Scientist: The target is an acetyltransferase from Myxococcaceae, and its sequence is: MGPNALSFYRTARRLRAAGVPLLPQVLSTLGERLHQTRLDLRAQLGEGVELGYGGIGVVVAPGVHVGPRTFLCQNVTLGERPDAPGVPRLGADVMVGAGAMVLGPVTVGDHAEIGANAVVTEDVPPGAVVAGVPARILRRKPLPPAPATV
The starting binder, a minibinder, is: NAMSKEESKKLVKEEEAKGISSGREFALLLKPLADMALDIALNPESNFSKEEKEEVWELAKEAIRELAKKIGFKSKELLEEILALFRSAIMHN

Predicted starting complex, target first:
Amino acid sequence: MGPNALSFYRTARRLRAAGVPLLPQVLSTLGERLHQTRLDLRAQLGEGVELGYGGIGVVVAPGVHVGPRTFLCQNVTLGERPDAPGVPRLGADVMVGAGAMVLGPVTVGDHAEIGANAVVTEDVPPGAVVAGVPARILRRKPLPPAPATV
Amino acid sequence: NAMSKEESKKLVKEEEAKGISSGREFALLLKPLADMALDIALNPESNFSKEEKEEVWELAKEAIRELAKKIGFKSKELLEEILALFRSAIMHN
């Protein structure tokens, strides 16, 4: 498998970190156009982040943080709301279903699962499975080392 | 070899300016190549065969390598990454 949208994003980020002018944006734009994504270079995508179907329709706004190994299905939006300053921060090992929107200054905890087409505008606890518009918690997965009451 | 404090400062400034200038030159050449790659890949009026795309890639590869050498682009790892990205763009489908 050759370079994908993330390959463009990551090489551009490395060039940006090295202080190379202009070229980071050239490569970023090239990748975004080829793969129909918007992966702003000011976003932080952790190690092992993957995009569904090559990232088609994925939009990640500036400043968004996505933790390691999180999976973003196609048509996912991680961005702002018009009336709430700030952008999402997603933890590690999160699954974001196709078409889901995570909007505004919300925290999505590690191992959370966000259902397809869900609209998340409130914090999602670690291991929570949420769905719907607006998203609601359907259940909580057991997570070590946070044991529940006996 | 002992360099004066003034010589050291001048050298640091020259290396910083050279790095910035080198990056601008790289980008200025690579931007038109990126635009060409997008046209080849995405323009419906573009009719490049696979063989023609390979020929374009070979020319682009040599141009990128020659420019990187001319401007002293130091990271071979990043250069190979850049080359792979351009190949994937030109050969897109």
All structures and binding changes discussed here are a computational model's predictions; none has been observed in an experiment.

Scientist: The first mutant is A27->S/L85->I. In the starting binder, A27 on helix 2 touches the target's L22 and L23, while L85 on helix 4 sits against the target's P3, S7, F8 and T11. Does this pair of swaps leave binding unchanged?

Colleague: No, predicted binding goes down, and by a large margin, so the starting binder remains the running best. The model finds no reliable placement for S27 or I85. Serine brings a polar group to a nonpolar spot, which may hurt, but the swaps come together and the blame can't be divided.

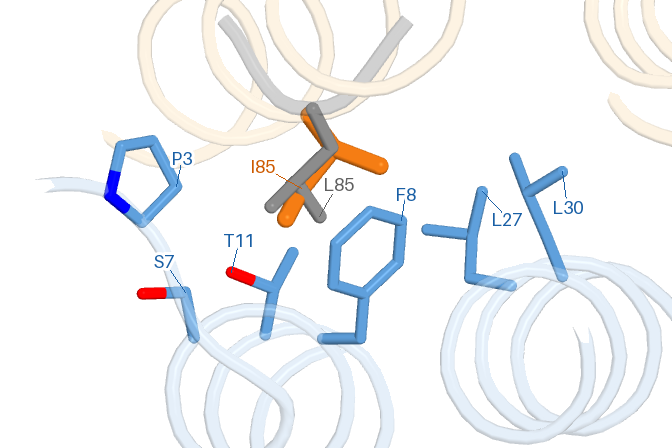
Close-up of L85->I, with the old side chain in gray, the new one in orange and the target's P3, S7, F8, T11, L27 and L30 in blue. These views use one predicted model apiece and draw its polar contacts as dashes; a bond that most other predictions lack is treated as absent in the text.

Scientist: Next is G23->P, at a helix 2 position where the binder's glycine only grazes the target's P21, in a loop. True or false: this swap boosts the binder's affinity for the target?

Colleague: True, affinity is predicted to go up. P23 now makes proper contact with the target's P21. A likely reason is that proline offers nonpolar surface where glycine has no side chain at all. G23->P is carried forward, and this mutant becomes the running best.

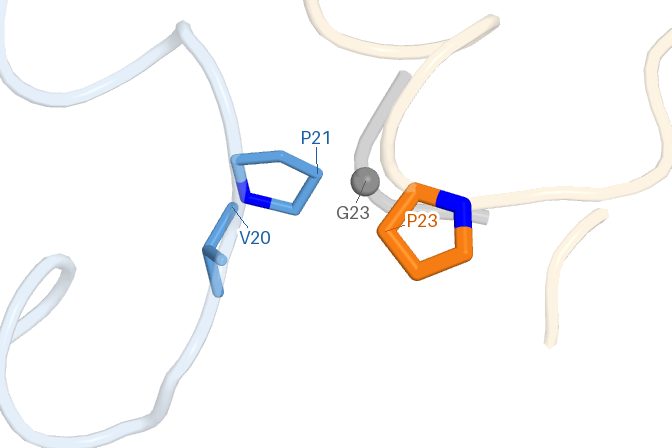
Close-up of G23->P beside the target's V20 and P21.

Scientist: Now L78->F, on helix 4. The binder's L78 lies against the target's R14 and L15. Would the swap be considered affinity-maturing?

Colleague: No, it is predicted to erode affinity, and heavily. The running best keeps L78. F78 has no dependable position in the model, so there are no new contacts to read. Phenylalanine is just as nonpolar but larger, and the extra bulk may not fit here.

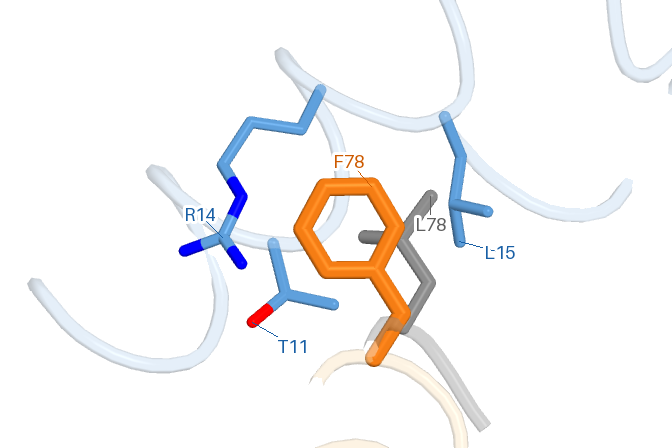
Close-up of L78->F near the target's T11, R14 and L15.

Scientist: The next mutant carries four swaps, K31->P/L42->M/E81->R/L85->D. On helix 2 of the running best, K31 touches the target's V26 and L42 touches its L34. On helix 4, E81 hydrogen-bonds to the target's T11 and forms a salt bridge with its R14, and L85 covers P3, S7, F8 and T11. With all four in place, is the complex more or less stable?

Colleague: Less stable, by a large predicted margin, and none of the four is kept. The model can't place any of the new side chains with confidence. Two of the swaps look costly on charge alone: R81 would set positive against the target's positive R14, and D85 would put a charge among mostly nonpolar neighbours. That is an inference, and the mutant doesn't show how much each swap contributes.

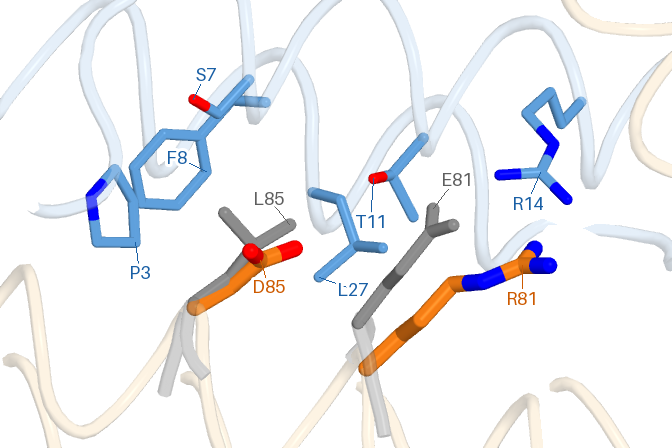
Close-up of L85->D and E81->R, laid onto the earlier design's pose, with the target's P3, S7, F8, T11, R14 and L27.

Scientist: Then L85->F by itself. The old leucine has the same four target neighbours, P3, S7, F8 and T11. Is this a favourable change for binding the target?

Colleague: No, it is predicted to be unfavourable, again strongly, and L85 stays in the running best. F85 gets no trustworthy placement. Since this swap stands alone, the loss belongs to it. The ring keeps the nonpolar character, so size or shape is the likelier problem.

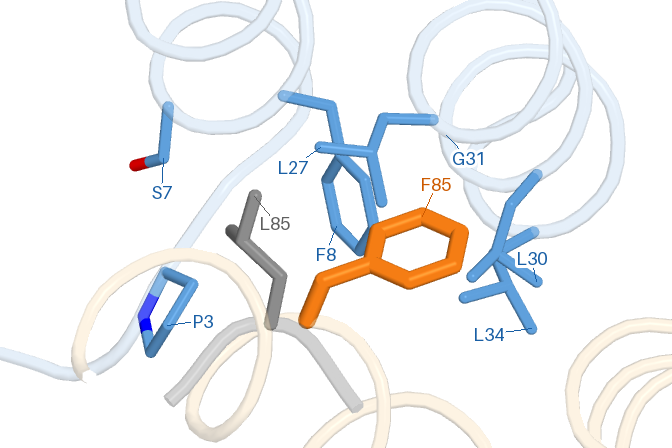
Close-up of L85->F, laid onto the earlier design's pose, with the target's P3, S7, F8, L27, L30, G31 and L34.

Scientist: Further along helix 4, A89 rests on the target's L30 and L34. True or false: compared with the running best, A89->V changes binding to the target very little?

Colleague: False; binding is predicted to deteriorate, clearly though not drastically, so A89 stays. V89 touches the target's F8 and L34 but gives up L30. Nearby, the binder's F86 moves its contact from the target's L27 to L30. Perhaps the larger side chain disturbs a close fit.

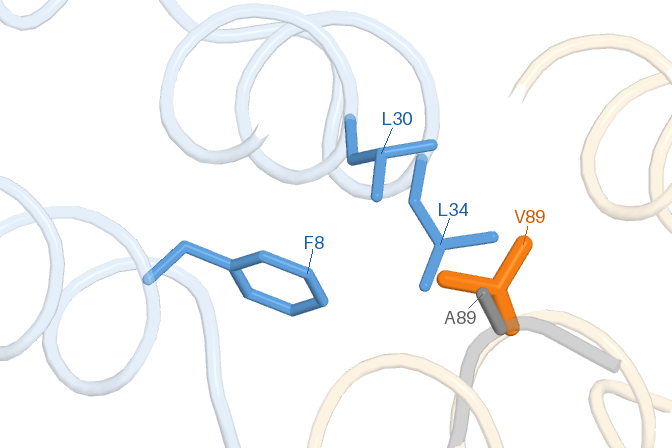
Close-up of A89->V with the target's F8, L30 and L34.

Scientist: What about a longer side chain at the same place, A89->M? The alanine it replaces touches the target's L30 and L34. Does that leave binding unchanged?

Colleague: No, predicted binding goes down, this time by a lot, and the running best still has A89. The model offers no firm position for M89. Methionine is nonpolar too, so excess size is again the plausible reason.

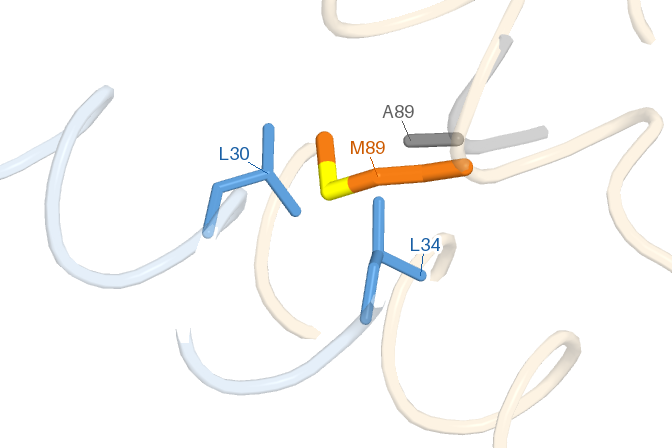
Close-up of A89->M, laid onto the earlier design's pose, with the target's L30 and L34.

Scientist: The next mutant is I82->P/F86->M, both on helix 4. I82 touches the target's L15 and F86 touches its L27. True or false: this boosts the binder's affinity for the target?

Colleague: False; affinity is predicted to go down, far down, and neither swap is carried forward. Both new residues are left without a clear placement. Proline tends to disrupt a helix, which may matter at 82, but the pair can't be separated.

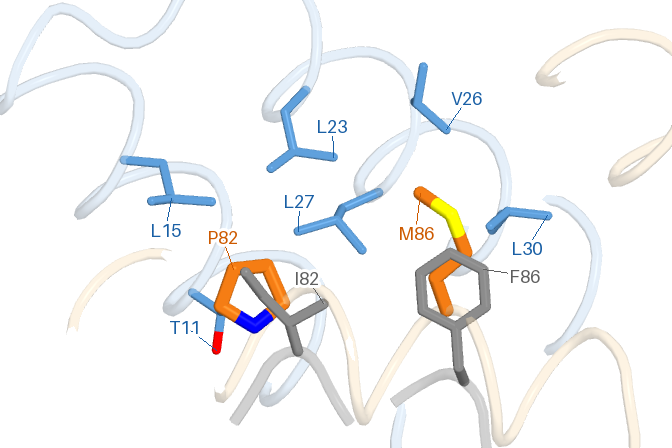
Close-up of I82->P and F86->M with the target's T11, L15, L23, V26, L27 and L30.

Scientist: Another group of four: F26->M/K31->N/A34->G/S88->T. On helix 2, F26 touches the target's L23, K31 touches V26, and A34 has only slight contact with V26 and L30. On helix 4, S88 touches P3. Would this set be considered affinity-maturing?

Colleague: No, the prediction is that it erodes affinity severely, and the running best is unchanged. None of the four new residues is placed with any certainty. F26->M gives up an aromatic ring, which could cost contact with the target's L23, but nothing here isolates it from the other three.

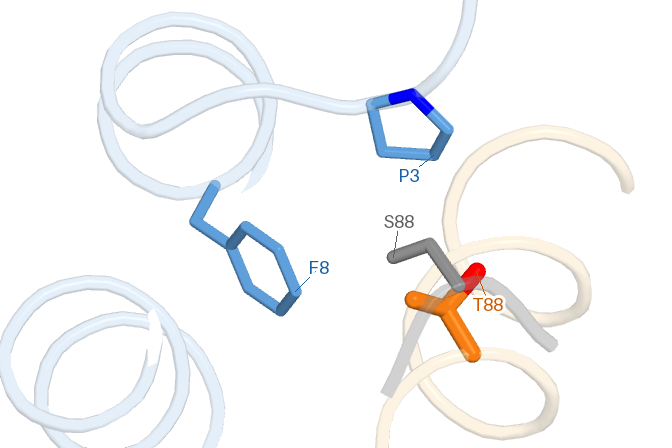
Close-up of S88->T with the target's P3 and F8.

Scientist: Now E16->K/A27->G. E16, on helix 1, has no lasting contact with the target, while A27 on helix 2 touches the target's L22 and L23. With both swaps in, is the complex more or less stable?

Colleague: More stable, according to the model, and both swaps go into the new running best. K16 still has no steady contact with the target. G27 makes only light contact with L22, L23 and V26, as expected with no side chain. The contacts don't explain the gain, and it can't be assigned to either swap.

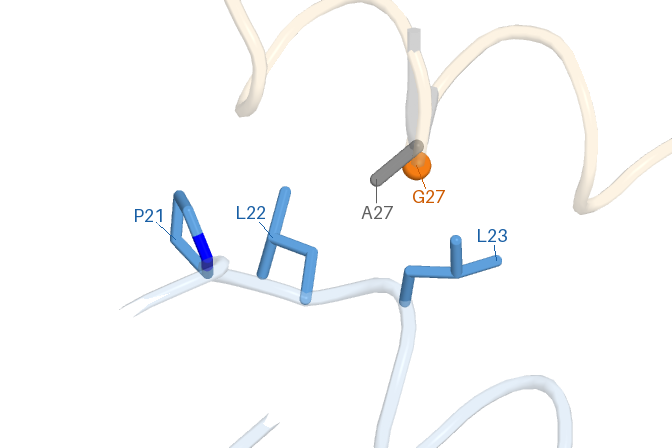
Close-up of A27->G with the target's P21, L22 and L23.

Scientist: Next door on helix 1 is E15, which also has no steady contact with the target. Is E15->Q, on its own, a favourable change for binding?

Colleague: Yes, it is predicted to be favourable, and Q15 joins the running best. The new glutamine doesn't hold on to the target either. The swap removes a negative charge, but the contacts give no reason why that should help.

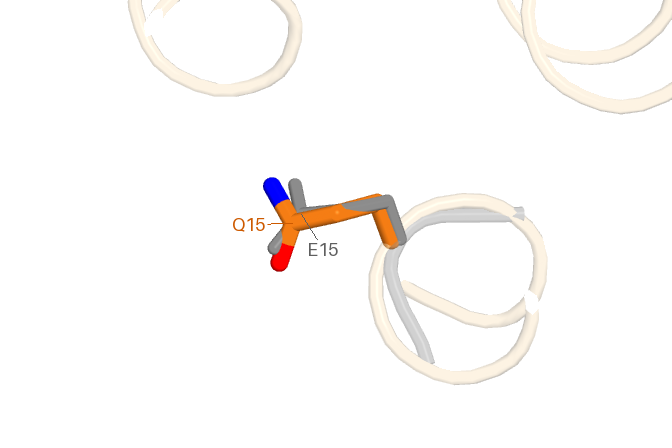
Close-up of E15->Q, with no target residue close enough to be drawn.

Scientist: Then F73->Q/A84->D. F73, in a loop, touches the target's L15, and A84 on helix 4 just brushes P3. True or false: compared with the running best, this changes binding to the target very little?

Colleague: False; binding is predicted to deteriorate badly, and both swaps are dropped. Q73 loses the target altogether, while D84 still only brushes P3. The changes spread: the binder's P23 and R24 lose P21, and R24 also loses L22, while the binder's L67 picks up V20 and L23 and its I71 picks up V20. Replacing a nonpolar ring with a polar side chain may explain the lost contact at 73, though A84->D could share in the overall result.

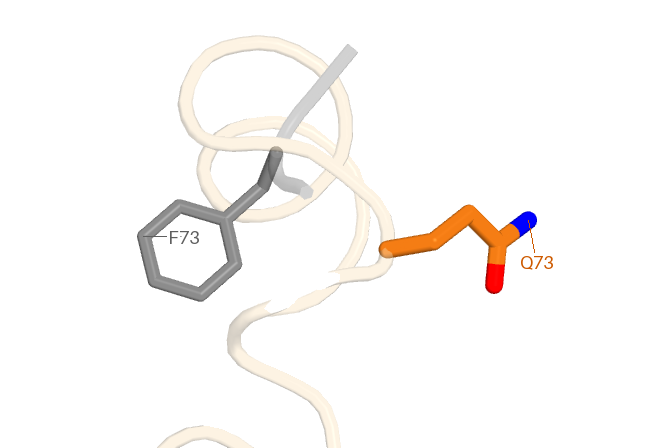
Close-up of F73->Q, with the old binder laid onto the new pose and no target residue close enough to be drawn.

Scientist: The next mutant is S8->A/G19->K/P23->Y/K76->E. S8, G19 and K76 have no steady contact with the target, and P23 touches its P21. Does this combination leave binding unchanged?

Colleague: No, predicted binding goes up, and all four swaps enter the running best. Y23 now reaches both V20 and P21 on the target. A8, K19 and E76 stay out of steady contact, and the binder's L78 loses its touch on L15 while keeping R14. The broad aromatic ring at 23 may help by covering more nonpolar surface, but the other three swaps could also contribute.

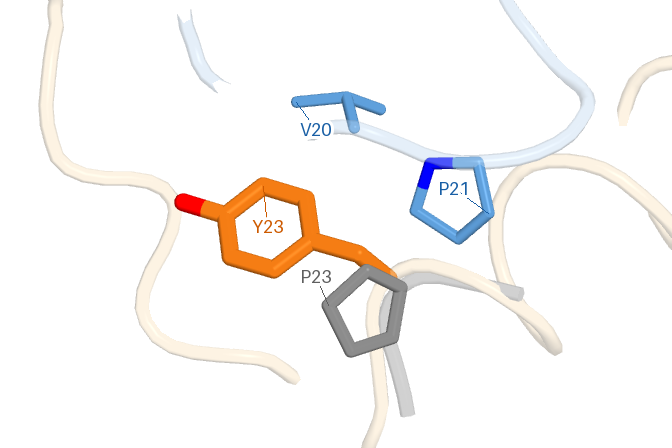
Close-up of P23->Y with the target's V20 and P21.

Scientist: Now G27->A/F73->V/L78->M/F86->L, which puts the original alanine back at 27. G27 lightly touches the target's L22, L23 and V26, F73 touches L15, L78 touches R14, and F86 touches L27. True or false: the set boosts the binder's affinity for the target?

Colleague: False; affinity is predicted to go down by a large amount, so the running best keeps its own residues at all four positions. A27 regains fuller contact with L22 and L23, and M78 touches L15 instead of R14. V73 touches nothing on the target, and L86 only grazes L30. Elsewhere, the binder's E77 loses its salt bridge with R14, L42 loses R33, and L85 loses L27. Trading two aromatic rings for smaller side chains may account for some of the lost contact, but the swaps can't be judged singly.

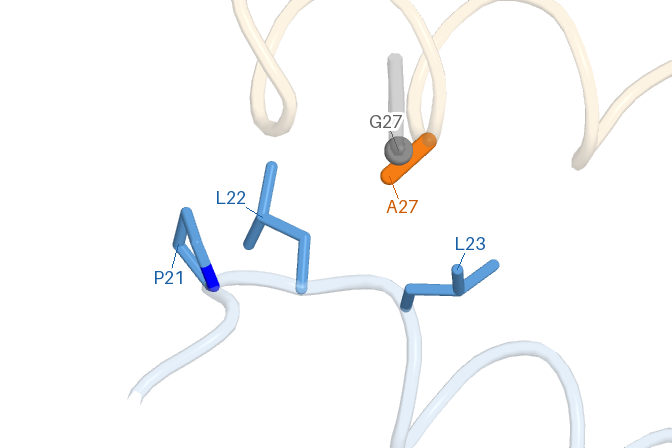
Close-up of G27->A with the target's P21, L22 and L23.

Scientist: And A34->D, on helix 2, where the alanine touches the target's L30? Would that be considered affinity-maturing?

Colleague: No, it is predicted to erode affinity, plainly but not hugely, and A34 stays. D34 actually touches both V26 and L30, and the binder's F86 gains L30, while its L42 loses R33. So contact isn't lacking; more likely, a charged group is poorly suited to nonpolar neighbours.

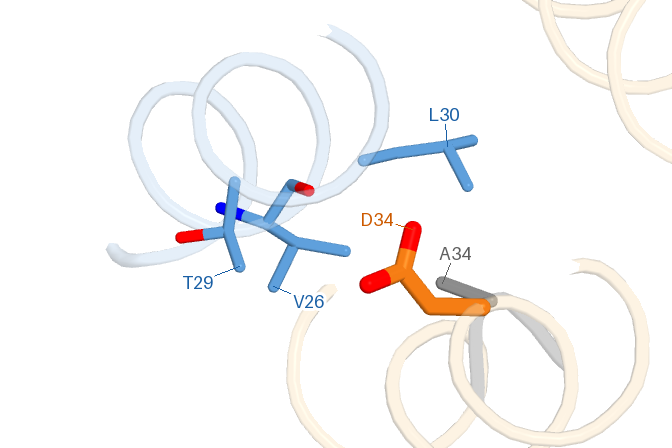
Close-up of A34->D with the target's V26, T29 and L30.

Scientist: Which design is the overall best, then?

Colleague: The one that took in S8->A/G19->K/P23->Y/K76->E, on top of G23->P, E16->K/A27->G and E15->Q. It is predicted to bind far better than the starting binder. Its sequence is: NAMSKEEAKKLVKEQKAKKISSYREFGLLLKPLADMALDIALNPESNFSKEEKEEVWELAKEAIRELAKKIGFKSEELLEEILALFRSAIMHN

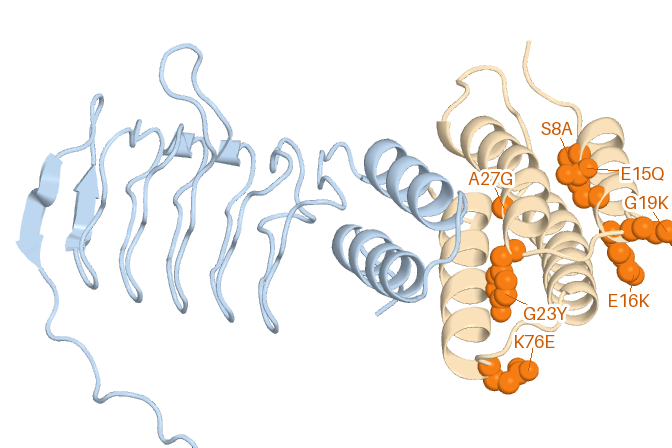
The whole final complex, with the target in pale blue, the binder in pale orange, and the side chains that differ from the start as orange spheres.

Scientist: So what does this target want from a binder?

Colleague: The predictions favor two binder helices, 2 and 4, lining a largely nonpolar surface. On helix 4, position 85 wants leucine: phenylalanine alone is heavily penalised, and isoleucine and aspartate appear only in failing groups. Position 78 also favors leucine over phenylalanine, with methionine seen only in a failing group. Position 89 wants alanine, since valine costs binding and methionine costs more.

Scientist: And helix 2?

Colleague: Position 23 rewards surface against the target's V20 and P21. Proline beats glycine on its own, and tyrosine does better still, though in company. Position 34 should stay small and uncharged: aspartate alone hurts, and glycine, tried only in a failing group, is unresolved. Glycine at 27 arrives with a gain, but always alongside other swaps, so that preference is tentative.

Scientist: What about the aromatic and charged positions?

Colleague: Keep the rings at 26, 73 and 86. Every mutant that replaces one is predicted to do much worse, though always with other swaps present. Keep E77 and E81 as negative partners for the target's R14; arginine at 81 appears only in a failing group, but like charges facing each other are a poor bet. Avoid extra bulk at 78, 85 and 89, and be wary of charge or proline within the contacting helices. Finally, don't ignore positions away from the interface: E15->Q is predicted to help without touching the target, and the contacts don't say why.